User: A proline near the start of a helix marks this site on a putative pyridoxamine 5'-phosphate oxidase domain-containing protein from unclassified Euryarchaeota. How does my 67-residue minibinder meet it?

Target: MTEYHLQRTDREITDPAEILEVVRMQAFMTIAMARAGVPYLATVNYAFDADRRAFYFHCAPTGKKVDVIEANPTVWCQILEDRGYIDGKCDWAYRSVQFPGTARFTSDPDEKRRALHVIIDKLERDPEAKRRLLAEANLDEVRVCRIDAGPFTGKKNLGPDAARRSARKPRARSTRLPRAQR

Starting binder: GKAKEFLKNNPKLFELALKVTAEIARKVVGMTDKQIKKYVDILKKGEASDEIYERLYKHLMEYLKKQ

Backbone model:
């Protein structure tokens, strides 16, 4: 396993609180994995448990990511915050965090319930919804993957005076209903 | 800025904030003791950006709310 080395020190995220901010704010993580030298990527909704330095996601009990991880638990993960194109620069604003990890599926009911707590805490703002979802969880119908994380490496590109949001960035705050066909 | 000035004017709180950040660096990010010492020294000297001191203040306040 090769250690990660940053080539552009001016783009390194040096503030550990900023790295944690990126890790906690994004919806998706990309997991790089490999079986017999063949790479595979999966993108998952995740939650991070800082006390345990573990990421959790849940998934269907069968599938390619399950097969690949069970054959080879070594993974490399990336969390990306897309901040859009920088007008006039042919360059993009972003923050990213990468780390090596060891992935395993847990069968322990206590760990599954803790993982669901972390996931639901990240997703739900309403305390009643949190309580209901936790009470209604069927631990037998999901697989929970734990990724024990190695050291985080952060990288960003924001420019000297501005991190600019591109007008071309997808509408993240639209509440508009889908339009009829045509 | 305002967070930096607050921390400088409250040395015991500043020291606590540095301990909170060091714990995040070690336990969460996985930084080595050498990396942490270098970073903390920069913070003590007032040599980090205002944005970094705003985050330092934010995490201090979150820690204090949990006491």
């Amino acid at each position: 396993m090769t250690e990660y080395h940053l080539q552009r020190t001016d783009r390194e995220i040096t503030d550990p609180a900023e790295i944690l901010e990126v890790v906690r704010m994004q919806a998706f993580m990309t997991i790089a994995m490999a079986r017999a030298g063949v790479p595979y990527l999966a993108t998952v909704n995740y939650a991070f448990d800082a006390d345990r330095r573990a990421f959790y996601f849940h998934c269907a009990p069968t599938g390619k990511k399950v097969d690949v991880i069970e054959a080879n638990p070594t993974v490399w993960c990336q969390i990306l915050e897309d901040r859009g194109y920088i007008d006039g620069k042919c360059d993009w604003a972003y923050r990213s965090v990468q780390f090596p990890g060891t992935a395993r599926f847990t069968s322990d009911p206590d760990e599954k319930r803790r993982a669901l707590h972390v996931i639901i805490d990240k997703l739900e703002r309403d305390p009643e919804a949190k309580r209901r979802l936790l009470a209604e969880a069927n631990l037998d119908e999901v697989r929970v993957c734990r990724i024990d994380a190695g050291p985080f490496t952060g990288k960003k590109n924001l420019g000297p005076d501005a991190a600019r949001r591109s007008a071309r960035k997808p509408r993240a705050r639209s509440t508009r209903l889908p339009r009829a066909q045509r | 800025g305002k967070a930096k000035e607050f921390l400088k004017n409250n040395p015991k709180l500043f020291e606590l904030a540095l301990k909170v950040t060091a714990e995040i660096a070690r336990k969460v990010v996985g930084m080595t003791d050498k990396q942490i010492k270098k970073y903390v020294d920069i913070l003590k000297k007032g040599e980090a950006s205002d944005e970094i001191y705003e985050r330092l203040y934010k995490h201090l306040m979150e820690y204090l709310k949990k006491q």

Advisor: Binder helix 2 covers that proline, Pro16, and nearby hydrophobic residues, while helix 4 faces the target's acidic Asp15, Glu18 and Glu21. All structures and binding effects here are computed, not measured.

User: Binder Val29 to Phe: keep or toss?

Advisor: Toss; predicted binding worsens sharply. Valine, on helix 2, nestles against target Pro16, Ile19 and Phe152. The variant has no reliable pose, perhaps because the ring cannot fit there.

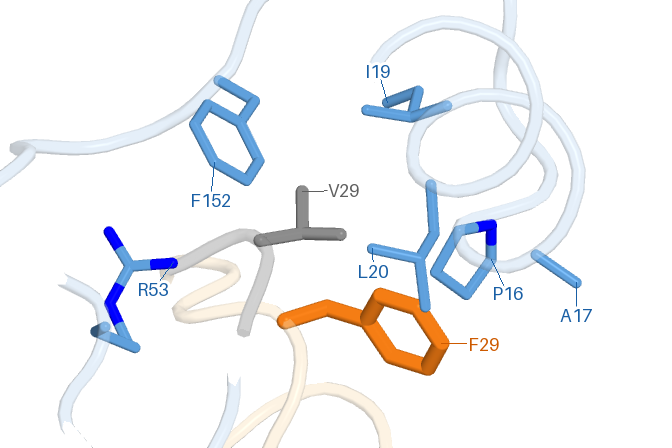
Val29 to Phe near target Pro16, Ile19 and Phe152, with the old side chain gray, the new orange and target residues blue. Dashes in these pictures mark polar contacts in a single prediction; some don't hold up in repeat predictions, and the text doesn't count them.

User: Should I order Arg55 to Asn? Does it bind better or worse?

Advisor: Far better, by prediction, making it the current lead. Arginine on helix 4 forms salt bridges with target Asp15, Glu18 and Glu21 but lies near target Arg95. Neutral asparagine hydrogen-bonds to Asp15, and relief from repulsion may contribute in this design.

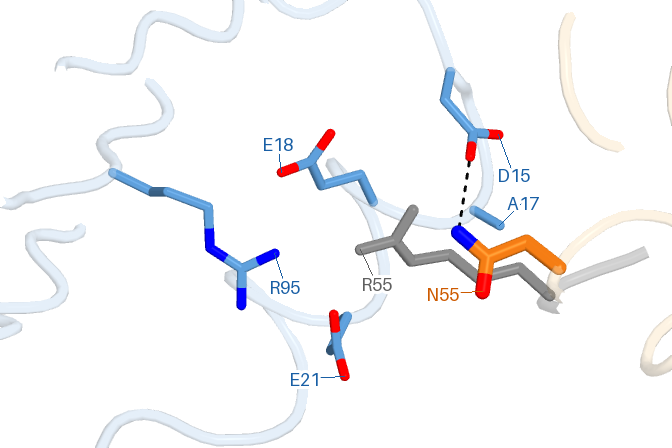
Arg55 to Asn among target Asp15, Glu18, Glu21 and Arg95.

User: Does Val29 to Ile improve binding?

Advisor: No, predicted binding is far worse. Valine now also touches target Leu20, whereas the isoleucine design finds no dependable placement. The contacts don't explain why one carbon costs so much.

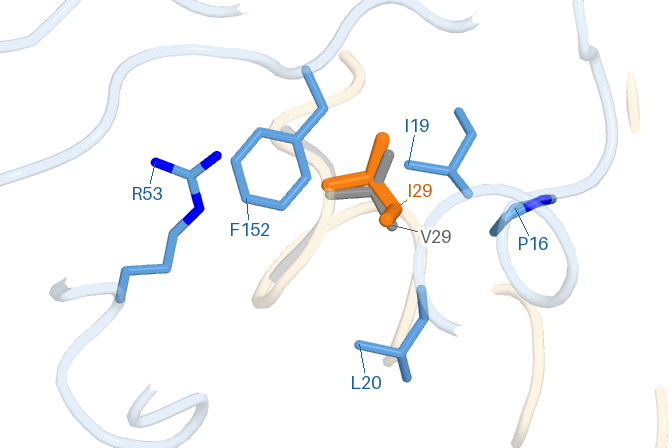
Val29 to Ile beside target Ile19, Leu20 and Phe152.

User: Would Gly30 to Met loosen the grip?

Advisor: Yes, the modelled grip loosens. This loop glycine only grazes target Arg53 and Pro151; methionine rests on both and on Gly150. The loop may need glycine's backbone freedom more than extra contact.

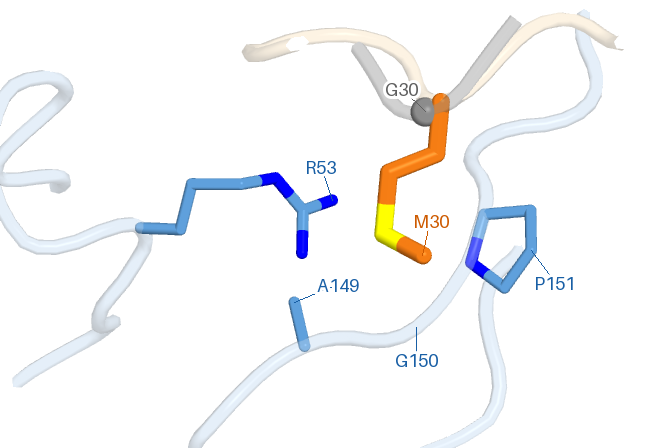
Gly30 to Met beside target Arg53, Gly150 and Pro151.

User: Does Ile24 to Met with Val29 to Ile outperform the current lead?

Advisor: Yes, it is predicted to, and both swaps carry forward. Ile24 hardly reaches target Leu20, while flexible methionine spreads across Pro16, Ala17 and Leu20. Binder Ile29 retains valine's contacts and adds a backbone hydrogen bond to target Arg53. Since Ile29 alone fares badly, Met24 seems to help accommodate it.

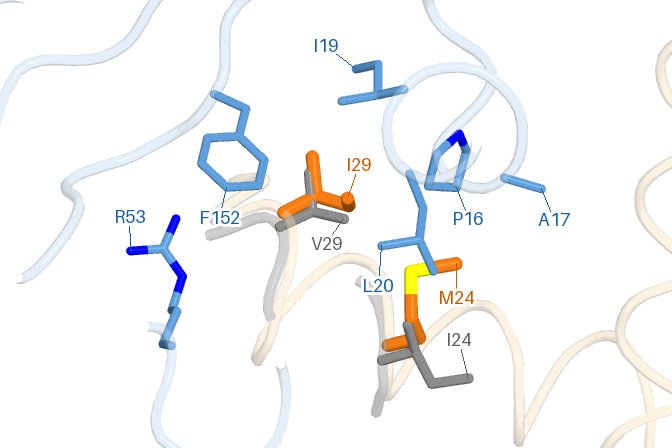
Ile24 to Met and Val29 to Ile near target Pro16, Leu20 and Phe152.

User: Lys27 to Ala, Tyr39 to Glu and Ile52 to Val: keep or toss?

Advisor: Toss; computed binding falls steeply, with no trustworthy pose. In the lead, Lys27 skims target Arg53, Tyr39 covers target Asp15 and Pro16, and Ile52 touches Asp15. Glutamate might repel that aspartate, but no swap is isolated.

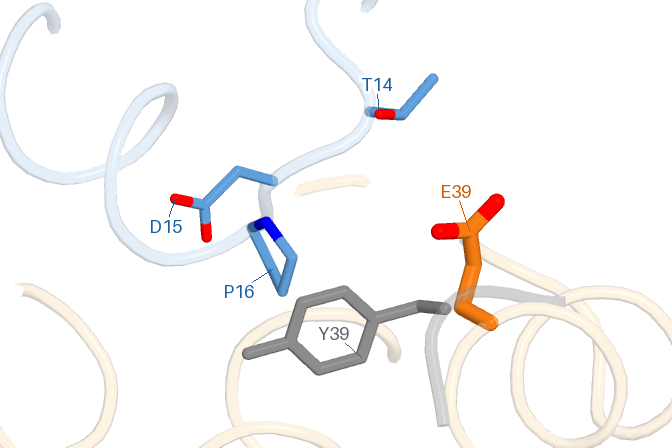
Tyr39 to Glu, laid onto the earlier pose, near target Asp15 and Pro16.

User: Is Val28 to Tyr with Gly30 to Glu better or worse?

Advisor: Much worse, in the prediction. Valine contacts target Phe48 and bonds through its backbone to Arg53; tyrosine instead meets target Ala50 and Asp51. Glutamate gains a salt bridge with Arg53, apparently too little to offset the altered fit.

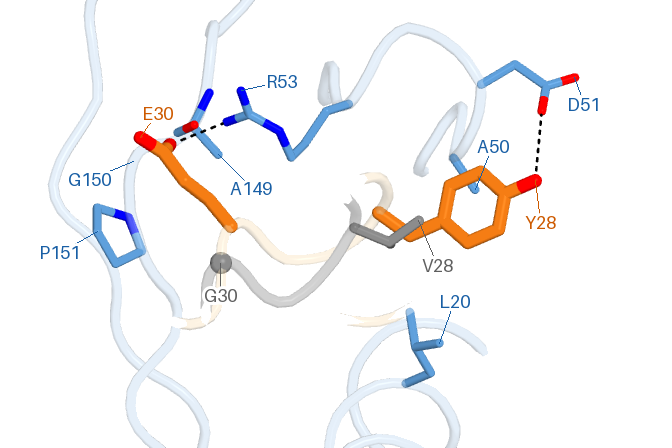
Val28 to Tyr and Gly30 to Glu near target Ala50, Asp51 and Arg53.

User: Does Gly30 to Phe with Glu62 to Asp help?

Advisor: No, expected binding drops heavily. Phenylalanine lies against target Arg53, Gly150 and Pro151, as methionine does, while binder position 62 loses its faint touch on target Arg24. Losing glycine is again a plausible cause.

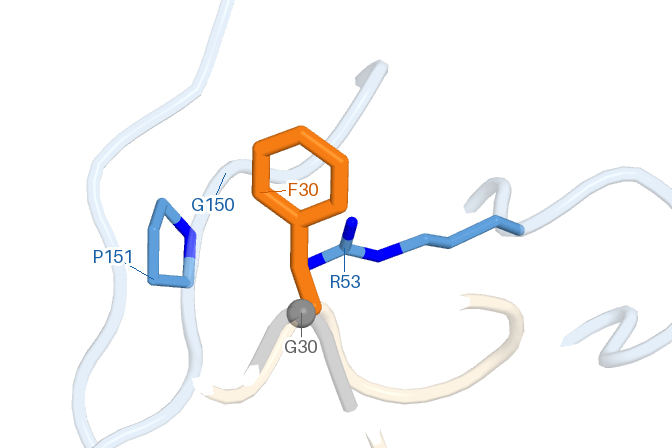
Gly30 to Phe beside target Arg53, Gly150 and Pro151.

User: Would Ile52 to Phe with Asn55 to Ile lose grip?

Advisor: Yes, the predicted grip loosens greatly, and no convincing pose emerges. Both original residues contact target Asp15. Isoleucine's side chain cannot replace asparagine's hydrogen bond, and more hydrophobic bulk probably suits this acidic patch poorly.

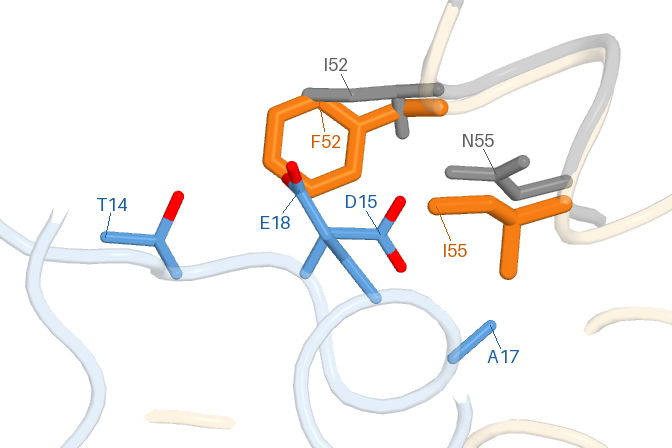
Ile52 to Phe and Asn55 to Ile, laid onto the earlier pose, near target Asp15 and Glu18.

User: Do Ile42 to Leu, Asn55 to Arg and Glu62 to Asp together outperform the current lead?

Advisor: Yes, computed binding improves, and all three carry forward. Arginine trades the hydrogen bond to target Asp15 for salt bridges with Asp15, Glu18 and Glu21, still near Arg95. Binder Leu42 and Asp62 make no lasting target contact. Arginine loses to asparagine in the starting design, so its value may depend on the other swaps, and it cannot take sole credit.

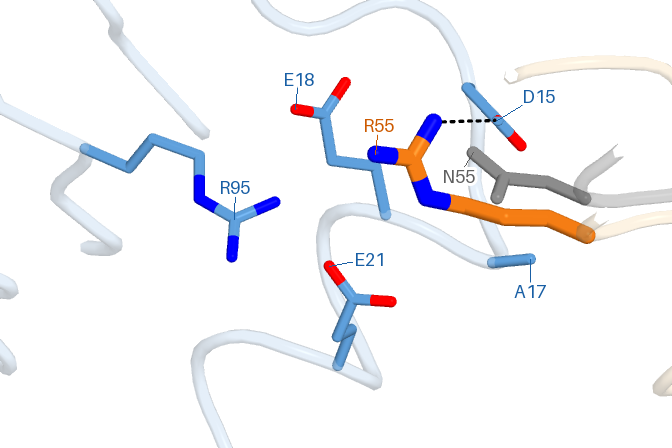
Asn55 to Arg among target Asp15, Glu18, Glu21 and Arg95.

User: Arg55 to His: keep or toss?

Advisor: Toss; modelled binding is far weaker. Histidine hydrogen-bonds to target Asp15 and touches Glu18, but the position's salt bridges vanish. A shorter, mostly neutral ring seems a poor substitute here.

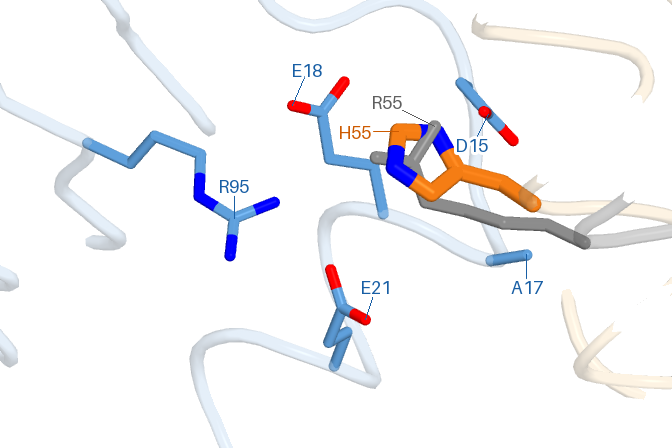
Arg55 to His near target Asp15, Glu18 and Glu21.

User: Is a design with Thr21 to Val, Met31 to Phe and Ile52 to Asp better or worse?

Advisor: Worse; predicted binding drops. Position 21 still only brushes target Pro16, and phenylalanine adds target Ile19 to methionine's contacts. Aspartate replaces neutral packing with negative charge beside target Asp15 and Glu18, a likely but unproven liability.

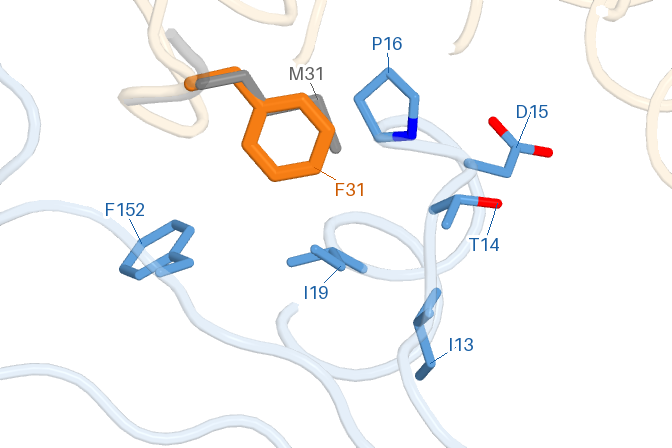
Met31 to Phe near target Thr14, Pro16 and Ile19.

User: Does Met24 to Phe improve binding?

Advisor: No, it is expected to bind worse. Both residues touch target Pro16, Ala17 and Leu20, so contacts don't explain it. Methionine may simply mould to that surface better.

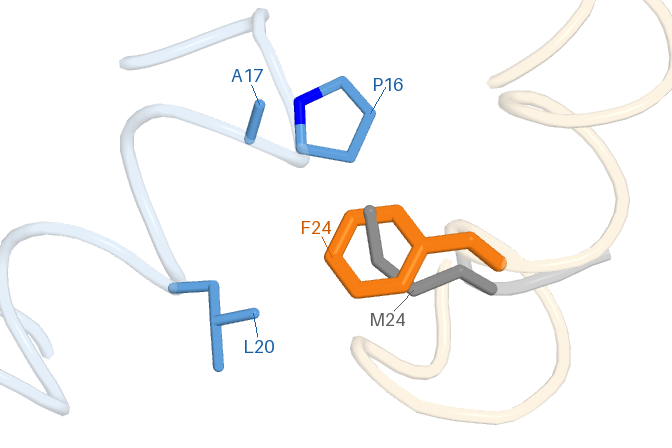
Met24 to Phe beside target Pro16, Ala17 and Leu20.

User: Would Val28 to Met, Gly30 to Ile and Tyr39 to Trp loosen the grip?

Advisor: Yes, the computed grip loosens greatly. Position 28 loses target Phe48 and its bond to Arg53, and binder Ile29 loses its backbone pairing with target Phe152. The new isoleucine and tryptophan add contacts, but the combined bulk may displace the end of helix 2.

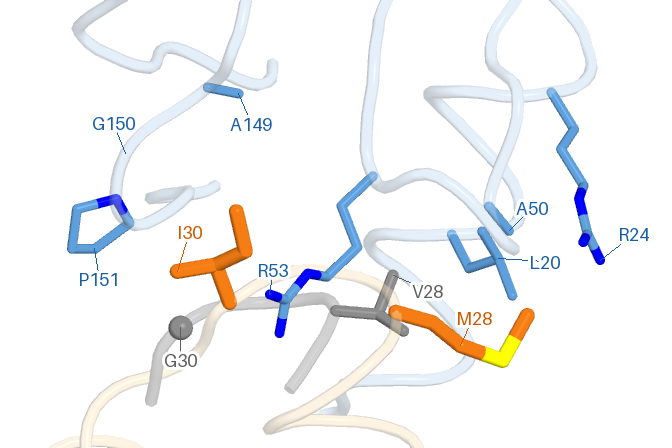
Val28 to Met and Gly30 to Ile near target Ala50, Arg53 and Gly150.

User: Does Thr21 to Ile outperform the current lead?

Advisor: No, they are predicted to perform about alike, so threonine stays. Isoleucine turns a glancing touch on target Pro16 into packing, with no evident benefit.

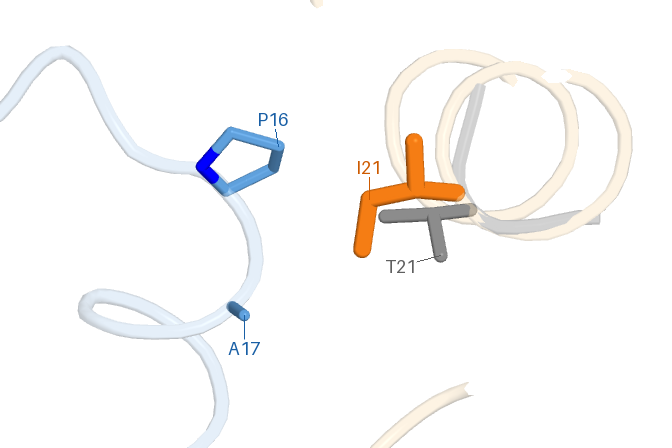
Thr21 to Ile beside target Pro16 and Ala17.

User: Ala25 to Leu with Lys27 to Glu: keep or toss?

Advisor: Toss; predicted binding worsens sharply, leaving the pose uncertain. Alanine sits against target Pro16, where leucine may not fit. Lysine bonds to target Arg53 through its backbone, so glutamate's role is unclear.

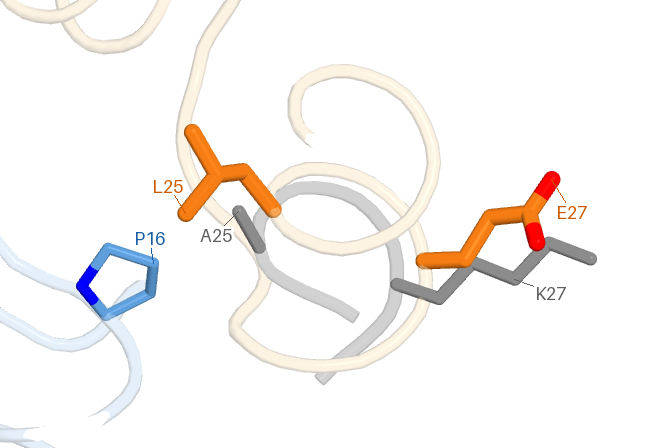
Ala25 to Leu and Lys27 to Glu, laid onto the earlier pose, near target Pro16.

User: Which design comes out best, and what does this target want?

Advisor: The best carries Ile24 to Met, Val29 to Ile, Ile42 to Leu and Glu62 to Asp, with Arg55 restored. It has a confidently modelled interface and far better predicted binding than the start.

Final binder: GKAKEFLKNNPKLFELALKVTAEMARKVIGMTDKQIKKYVDLLKKGEASDEIYERLYKHLMDYLKKQ

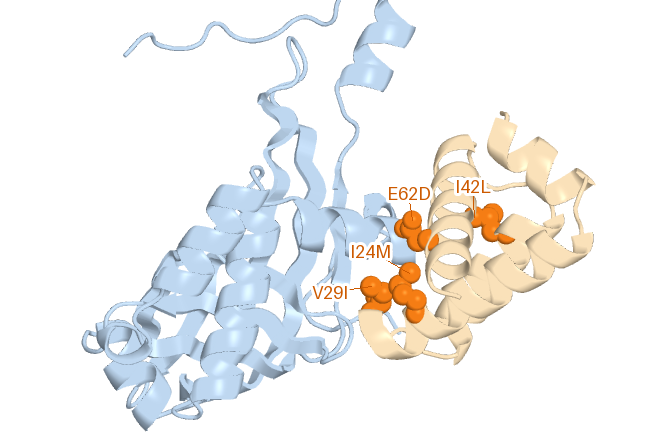
The final complex, with the target pale blue, the binder pale orange and side chains that differ from the start as orange spheres.

The predictions favor closely fitted hydrophobic side chains around target Pro16 and Leu20: on the binder, flexible Met24, small Ala25, and Ile29 when paired with Met24. Compact binder Val28 meets target Phe48, while the backbone of positions 27 to 29 bonds to target Arg53 and Phe152. Binder Met31 and Tyr39 complete the cover over the proline.

At the acidic patch, they favor neutral Ile52 and a hydrogen-bond donor at binder position 55, asparagine or arginine depending on the surrounding sequence, though not histidine. They disfavor phenylalanine at 24 or 29 and every tested replacement of Gly30. Less certainly, since these swaps come in combinations, they also disfavor bulk at 25 or 28 and acidic side chains at 39 or 52.